Engineer: Which surface of the target does this binder cover?

Analyst: A mostly helical face, rich in alanine and leucine, with polar residues at its edges. The target is a cyclic nucleotide-binding domain-containing protein from Actinomycetota. All structures and binding outcomes here are model predictions, with nothing measured experimentally.

Engineer: The target sequence is: MRLRKDAKIEMLRRVPLFKECTKQQFQSIASVADELDWPQGRPIARQGESGREFVIIVEGSTDVTIDSKKVGSLGAGDFFGEMSLLTHQPRIATVTPMSPLRVLVITERAFSGLLRSDSAIQSKVLAAVAARAAANEAILGQQ

The starting minibinder, our first template, is: MESIKDIEERFRRLLRRLPNVFKWFSNREVYEKFFEILSSAFPEEYREFFRRIFEEFYRKYGR

Changes are always in the binder, and contact partners are the target's. What about Arg10→Gln, Leu14→Phe, Asn20→Gln and Ile37→Tyr?

Analyst: Arg10 forms a salt bridge with target Glu137, Leu14 contacts Ala133 and Glu137, Asn20 hydrogen-bonds to His88 and the Thr87 backbone, and Ile37 covers Ala127, Ala130 and Ala131. The design ranks far lower, with no reliable placement. Losing a charge while enlarging three contact residues may spoil the fit.

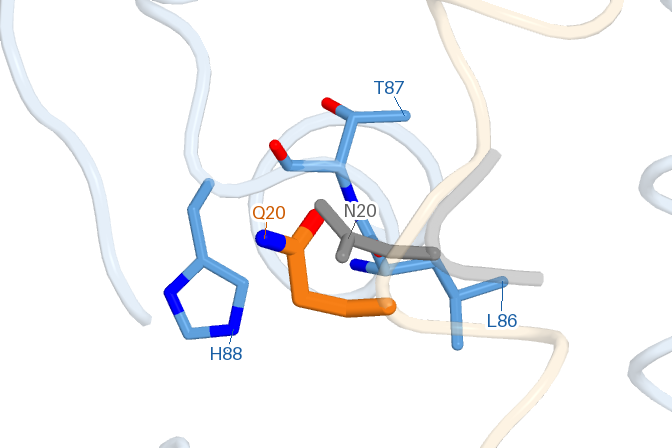
Asn20→Gln beside target Leu86, Thr87 and His88, with the old side chain gray, the new orange and the target blue. Here and below, any dashes link polar atoms that lie close in one sampled model; the description keeps to bonds found in a majority of the models.

Engineer: And Arg10→Asn, Asn20→His and Ile37→Ala?

Analyst: These replace the same salt bridge, hydrogen bonds and alanine cover. This is expected to reduce affinity sharply, and the binding mode is uncertain. Asparagine lacks arginine's charge and reach, while alanine probably leaves a gap.

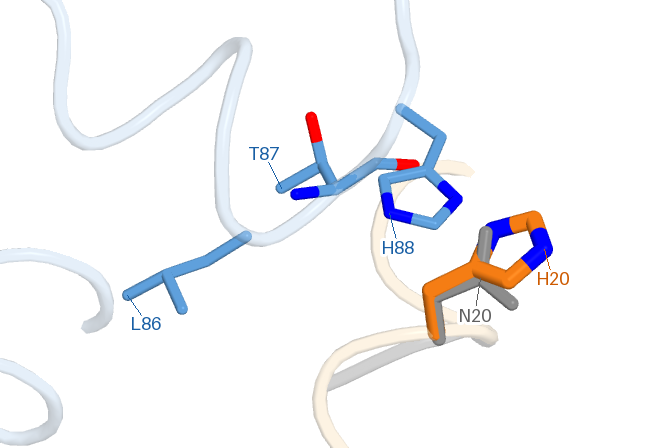
Asn20→His near target Thr87 and His88.

Engineer: What about Asn20→Phe, Ser26→Gly and Ala41→Gly?

Analyst: Asn20 bonds to target Thr87 and His88, Ser26 hydrogen-bonds twice to Gln122, and Ala41 rests on Ala134. It ranks much lower. Phe20 keeps its neighbors without the hydrogen bonds, Gly26 retains only the backbone bond, and Gly41 loses steady contact. Glycine may also loosen the second helix.

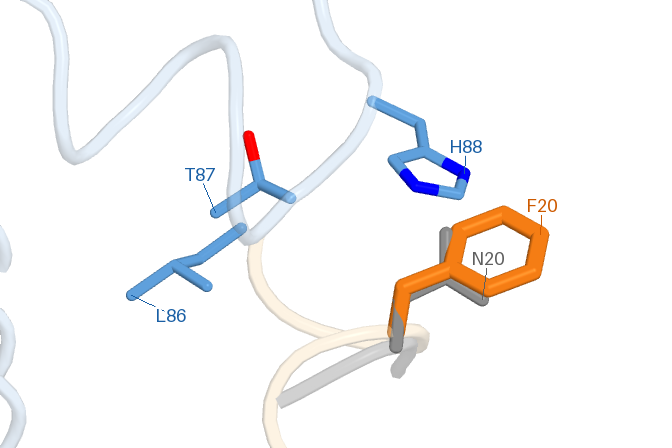
Asn20→Phe near target Thr87 and His88.

Engineer: How do Val30→Ala, Lys33→Leu and Phe42→Tyr fare?

Analyst: The originals meet target Ser123, Ala127 and Glu137, respectively. The design ranks far lower. Leu33 still reaches Ala127, but Ala30 only grazes Ser123 and Leu126, and Tyr42 hardly meets Glu137. Thinner packing at both ends of the second helix could be responsible.

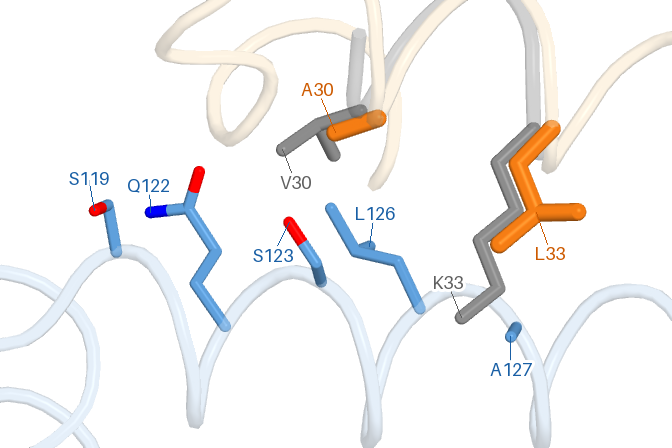
Val30→Ala and Lys33→Leu near target Ser123, Leu126 and Ala127.

Engineer: Suppose we take Ser26→Asp, Val30→Leu, Tyr31→Arg and Arg52→Lys?

Analyst: Ser26 bonds to target Gln122 and Val30 touches Ser123; the others have no steady partner. The set is expected to reduce affinity. Leu30 spreads across Gln122, Ser123 and Leu126, but Asp26 only brushes Gln122, and binder Trp24 loses its backbone bond there. The added packing apparently fails to compensate.

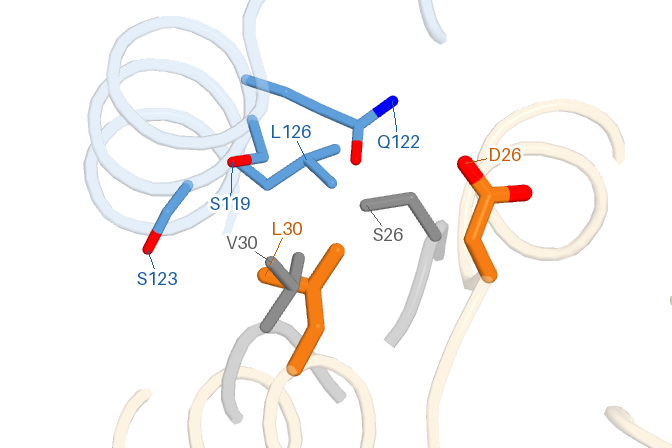
Val30→Leu and Ser26→Asp near target Gln122, Ser123 and Leu126.

Engineer: What of Arg13→Tyr, Leu14→Lys, Asn20→Leu and Asn27→Phe?

Analyst: Arg13 pairs with target Glu137, Leu14 meets Ala133 and Glu137, Asn20 bonds to Thr87 and His88, and Asn27 skims Ser119. It ranks much lower, without a trustworthy complex. Tyrosine cannot form the salt bridge, nor leucine the side-chain hydrogen bonds, which may both matter.

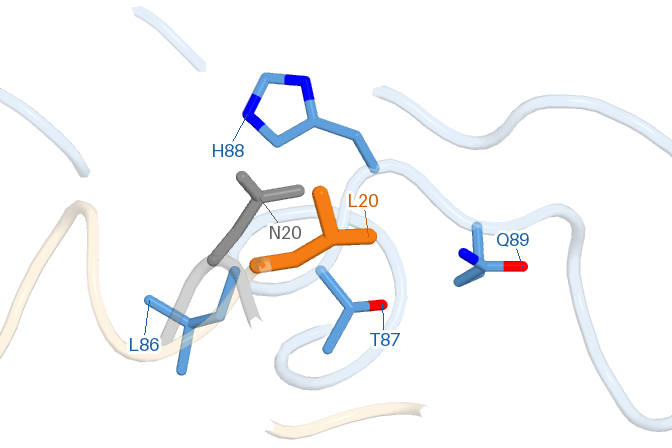
Asn20→Leu near target Thr87, His88 and Gln89.

Engineer: And Leu18→Met, Val21→Trp, Ser26→His and Ala41→Val?

Analyst: Leu18 lies against target Ala133, Val21 against Leu86 and Thr87, Ser26 bonds to Gln122, and Ala41 meets Ala134. These are expected to reduce affinity greatly, and no dependable arrangement emerges. Tryptophan and valine may crowd sites that held smaller residues.

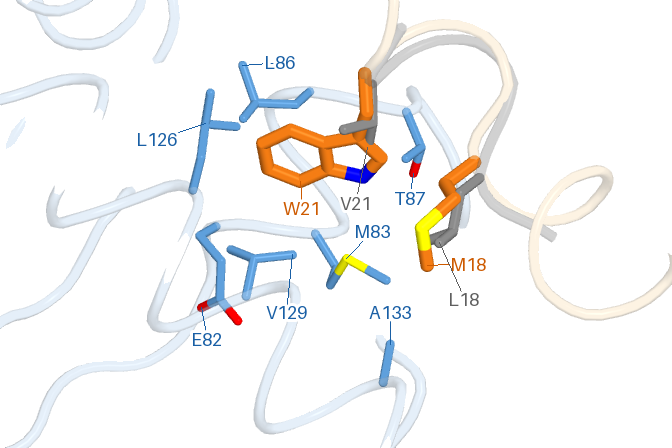
Val21→Trp and Leu18→Met near target Leu86, Thr87 and Ala133.

Engineer: What happens with Phe11→Met, Arg16→Tyr and Asn20→Asp?

Analyst: Only Asn20 has steady target partners, Thr87 and His88. The design ranks higher and becomes the template. Asp20 touches both, keeping the His88 hydrogen bond but losing the backbone one. Binder Leu38 gains Ala133, and Ala41 gains Glu137. Aspartate preserves asparagine's size and may suit histidine, though Met11 and Tyr16, still without steady contacts, could help indirectly.

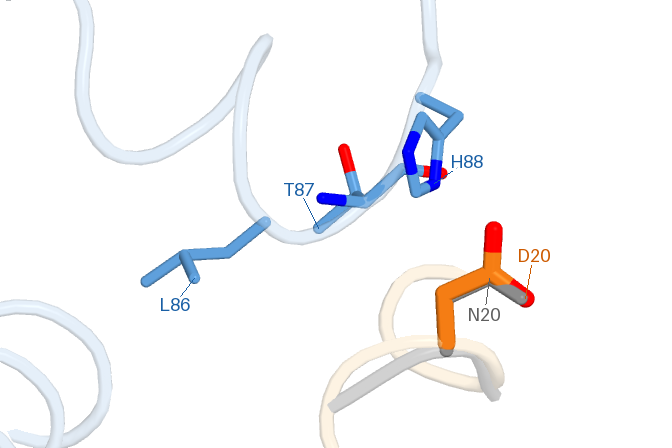
Asn20→Asp near target Thr87 and His88.

Engineer: On that template, what about Ile4→Leu, Lys33→Gln and Tyr46→Glu?

Analyst: Lys33 lies against target Ala127; the others make no lasting contact. This ranks lower. Gln33 trades that packing for a hydrogen bond to Ser123, possibly a poor exchange where water competes, though the cause isn't isolated.

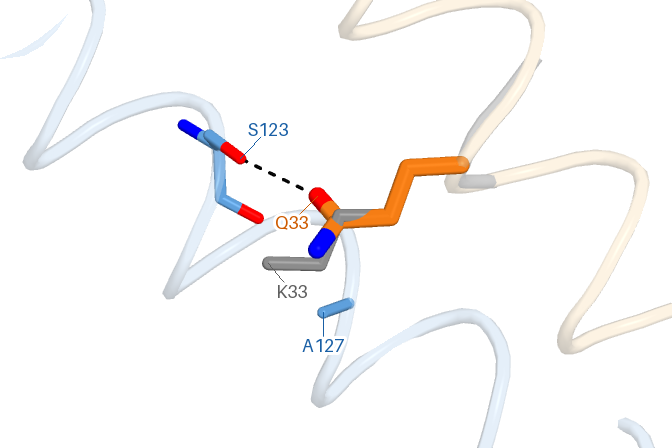
Lys33→Gln near target Ser123 and Ala127.

Engineer: How about Phe25→Ile, Ile37→Met and Phe42→Met?

Analyst: Phe25 contacts target Leu126, Ile37 the three alanines, and Phe42 Glu137. The combination is expected to reduce affinity steeply, leaving the binder's position unresolved. All three stay hydrophobic, so shape probably matters too.

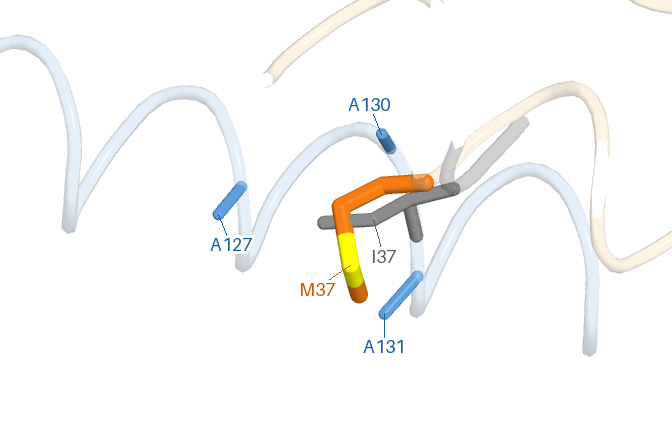
Ile37→Met near target Ala127, Ala130 and Ala131.

Engineer: And Val21→Trp, Trp24→Tyr, Val30→Arg and Phe34→Met?

Analyst: Val21 touches target Leu86, and Val30 Ser123. Trp24 spans Leu86, Ser112, Leu115, Arg116 and Leu126, with a backbone bond to Gln122. Phe34 covers Leu126, Val129 and Ala130. It ranks far lower, with no credible placement, plausibly because so much central packing is reshaped together.

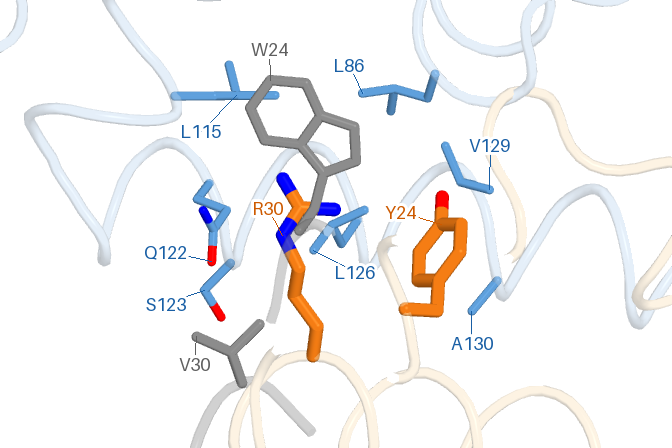
Trp24→Tyr and Val30→Arg near target Leu86, Ser123 and Leu126, overlaid on the template's pose.

Engineer: What do Pro19→Arg, Phe25→Leu, Tyr46→Glu and Arg52→Ala do?

Analyst: Only Phe25 has a steady partner, target Leu126. The set is expected to enhance affinity and becomes the template. Arg19 grazes Gln89, Leu25 only brushes Leu126, and binder Val30 gains Leu126. Leu14 loses its Ala133 packing, and both backbone bonds to Gln122 disappear. The contacts don't explain the gain; removing proline may steady the first helix. Glu46 also appeared in a lower-ranked design, so its contribution is unclear.

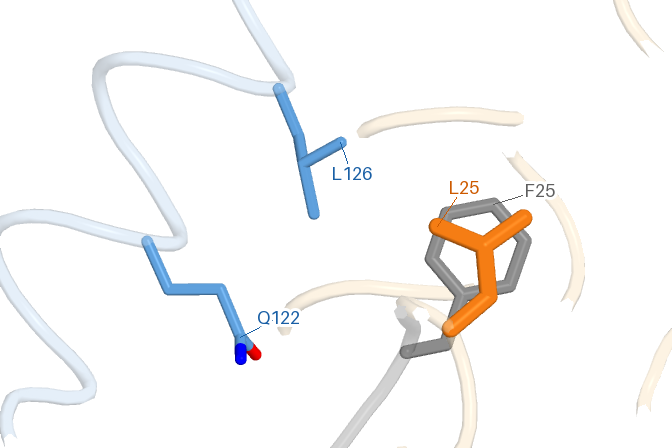
Phe25→Leu near target Gln122 and Leu126.

Engineer: From there, what about Asp20→Tyr, Val21→Leu and Phe42→Leu?

Analyst: Asp20 bonds to target His88, Val21 meets Leu86 and Thr87, and Phe42 meets Glu137. The design ranks much lower. Leu21 adds Val129, but Tyr20 touches His88 without bonding. Leu42 and Ala41 lose Glu137, as does Arg10 with its salt bridge. Weakening both polar anchors probably outweighs the extra packing.

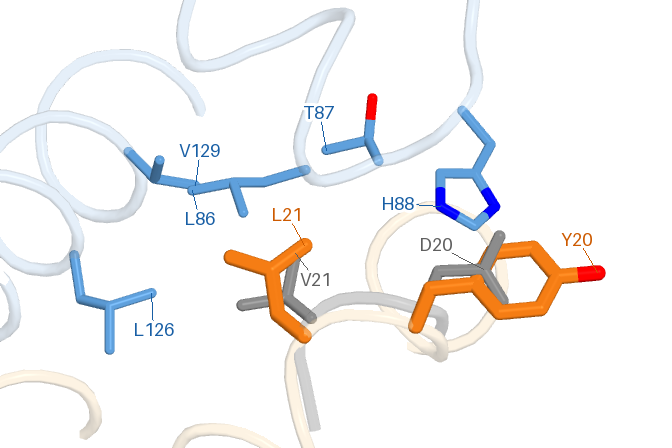
Val21→Leu and Asp20→Tyr near target Leu86, His88 and Val129.

Engineer: And Arg17→Gln, Ile37→Pro and Leu38→Pro?

Analyst: Arg17 now pairs with target Glu137, Ile37 covers its three alanines, and Leu38 covers Ala130, Ala133 and Ala134. This is expected to reduce affinity severely, and the complex is uncertain. Consecutive prolines likely break the second helix.

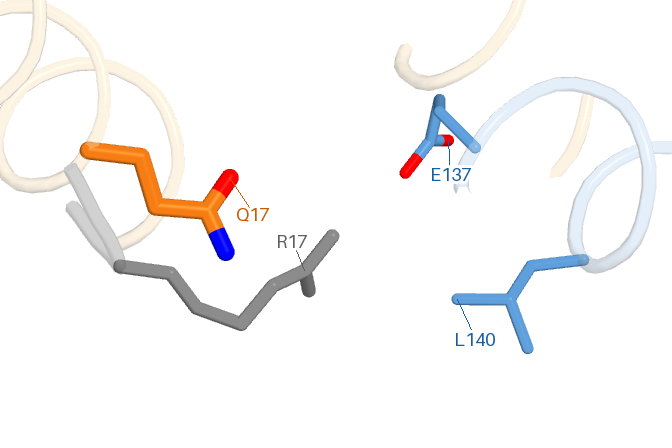
Arg17→Gln near target Glu137 and Leu140, overlaid on the template's pose.

Engineer: What if Arg17→Gln comes with Trp24→Tyr and Lys33→Tyr?

Analyst: Besides Arg17's salt bridge, this alters Trp24 against target Leu86, Leu115, Arg116 and Leu126, and Lys33 against Ala127. It ranks far lower. Gln17 skims Thr87 and Gln89, Tyr33 loses steady contact, and Tyr24 gains Gln122 but gives up Leu115 and Arg116. Binder Arg13 picks up Glu137 and Leu14 regains Ala133, apparently too little to offset the lost coverage.

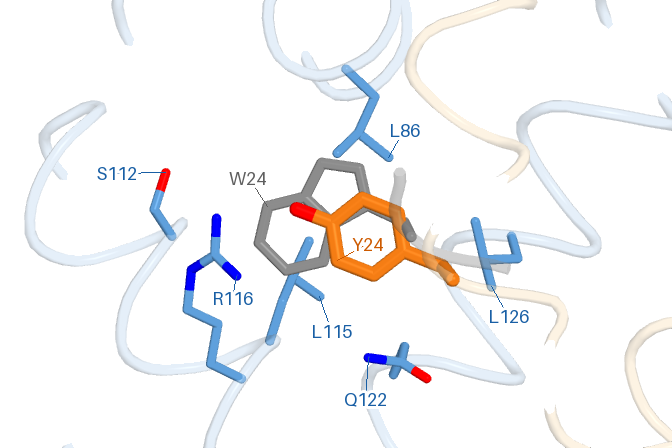
Trp24→Tyr near target Leu86, Leu115, Arg116 and Leu126.

Engineer: How do Leu18→Phe, Phe34→Leu and Ala41→Arg compare?

Analyst: Leu18 meets target Ala133, Phe34 covers Leu126, Val129 and Ala130, and Ala41 meets Ala134 and Glu137. They rank much lower, with no convincing pose. Arginine might seem suited to Glu137, but probably lacks room here, while leucine may underfill Phe34's site.

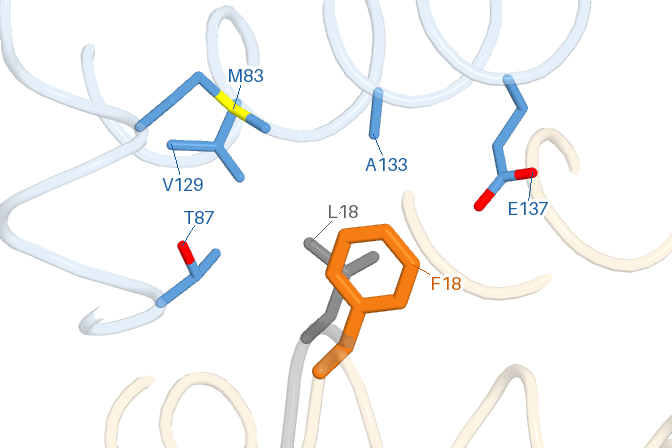
Leu18→Phe near target Val129, Ala133 and Glu137.

Engineer: What about Val21→Ile, Trp24→Gly and Ile37→Phe?

Analyst: Val21 contacts target Leu86 and Thr87, Trp24 its broad patch, and Ile37 the alanines. The set is expected to reduce affinity markedly, with placement unclear. Glycine removes the whole indole ring, probably leaving that hydrophobic patch uncovered.

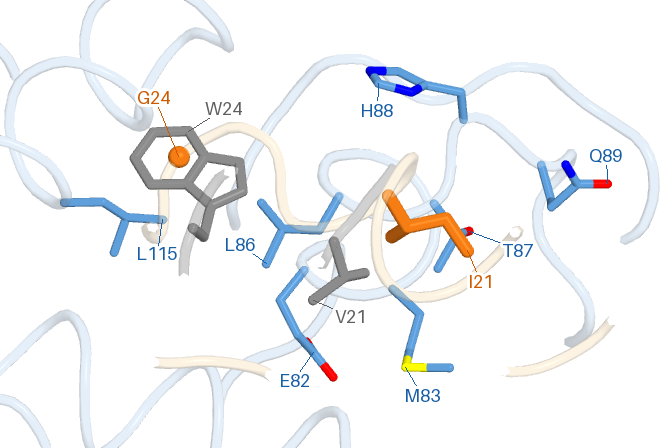
Trp24→Gly and Val21→Ile near target Leu86, Thr87 and Leu115, overlaid on the template's pose.

Engineer: And Arg19→Gln, Leu25→Glu and Ala41→Ser?

Analyst: Arg19 lightly touches target Gln89, Leu25 brushes Leu126, and Ala41 rests on Ala134 and Glu137. It ranks far lower, without a reliable complex. Placing a charge near leucine and a hydroxyl against alanine may cost water interactions that the target cannot replace.

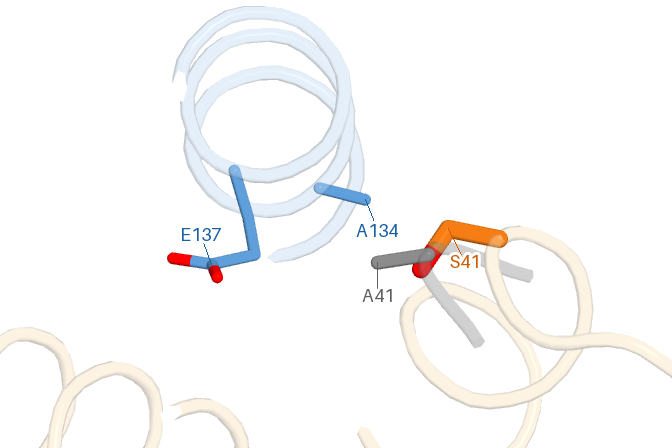
Ala41→Ser near target Ala134 and Glu137, overlaid on the template's pose.

Engineer: What about Leu14→Tyr, Phe34→Tyr, Ile37→Phe and Phe42→Trp?

Analyst: Leu14 grazes target Ala133 and Glu137, Phe34 and Ile37 cover the stretch from Leu126 to Ala131, and Phe42 meets Glu137. These are expected to reduce affinity greatly, and no clear binding mode remains. Every side chain grows, possibly holding the helices apart.

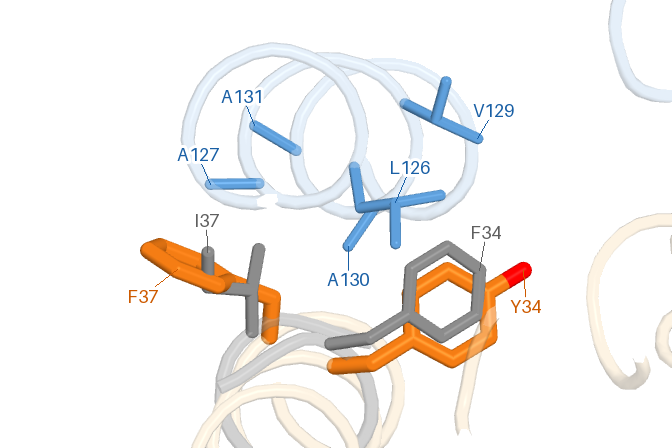
Ile37→Phe and Phe34→Tyr near target Leu126, Ala127, Val129 and Ala130.

Engineer: Which design ranks highest overall?

Analyst: The one carrying Phe11→Met, Arg16→Tyr, Pro19→Arg, Asn20→Asp, Phe25→Leu, Tyr46→Glu and Arg52→Ala. It ranks above the start, with a confidently predicted interface.

Its sequence is: MESIKDIEERMRRLLYRLRDVFKWLSNREVYEKFFEILSSAFPEEEREFFRAIFEEFYRKYGR

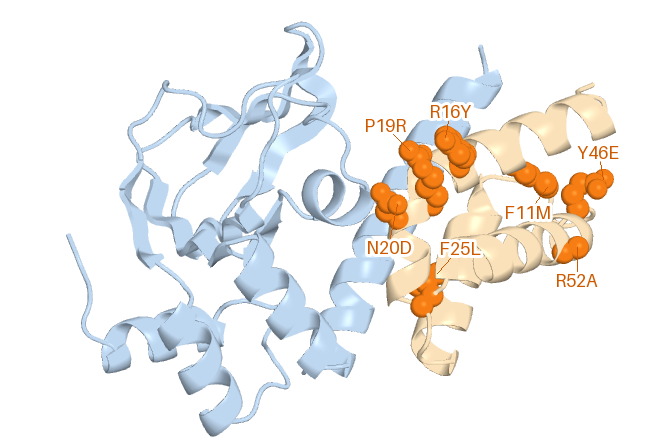
The final complex, target pale blue and binder pale orange, with side chains differing from the start as orange spheres.

Engineer: So what does this target want from a binder?

Analyst: Changes came in groups, so single-position preferences are inferences. The predictions favor a broad aromatic, Trp24, over target Leu86, Leu115, Arg116 and Leu126, with compact Val21 beside it. Along the target's alanine-rich helix they favor closely fitted hydrophobic residues, Leu18, Val30, Phe34, Ile37 and Leu38, flanked by Lys33 and Phe42, with small Ala41 where the helices approach.

At the edges, they favor a short hydrogen-bonding residue, Asp20, facing target His88, and positive Arg10 and Arg17 facing Glu137. They disfavor bulky replacements at binder positions 20, 21, 37 and 41, shrinking Trp24, putting polar groups into hydrophobic contacts, and introducing proline or glycine into the contacting helices.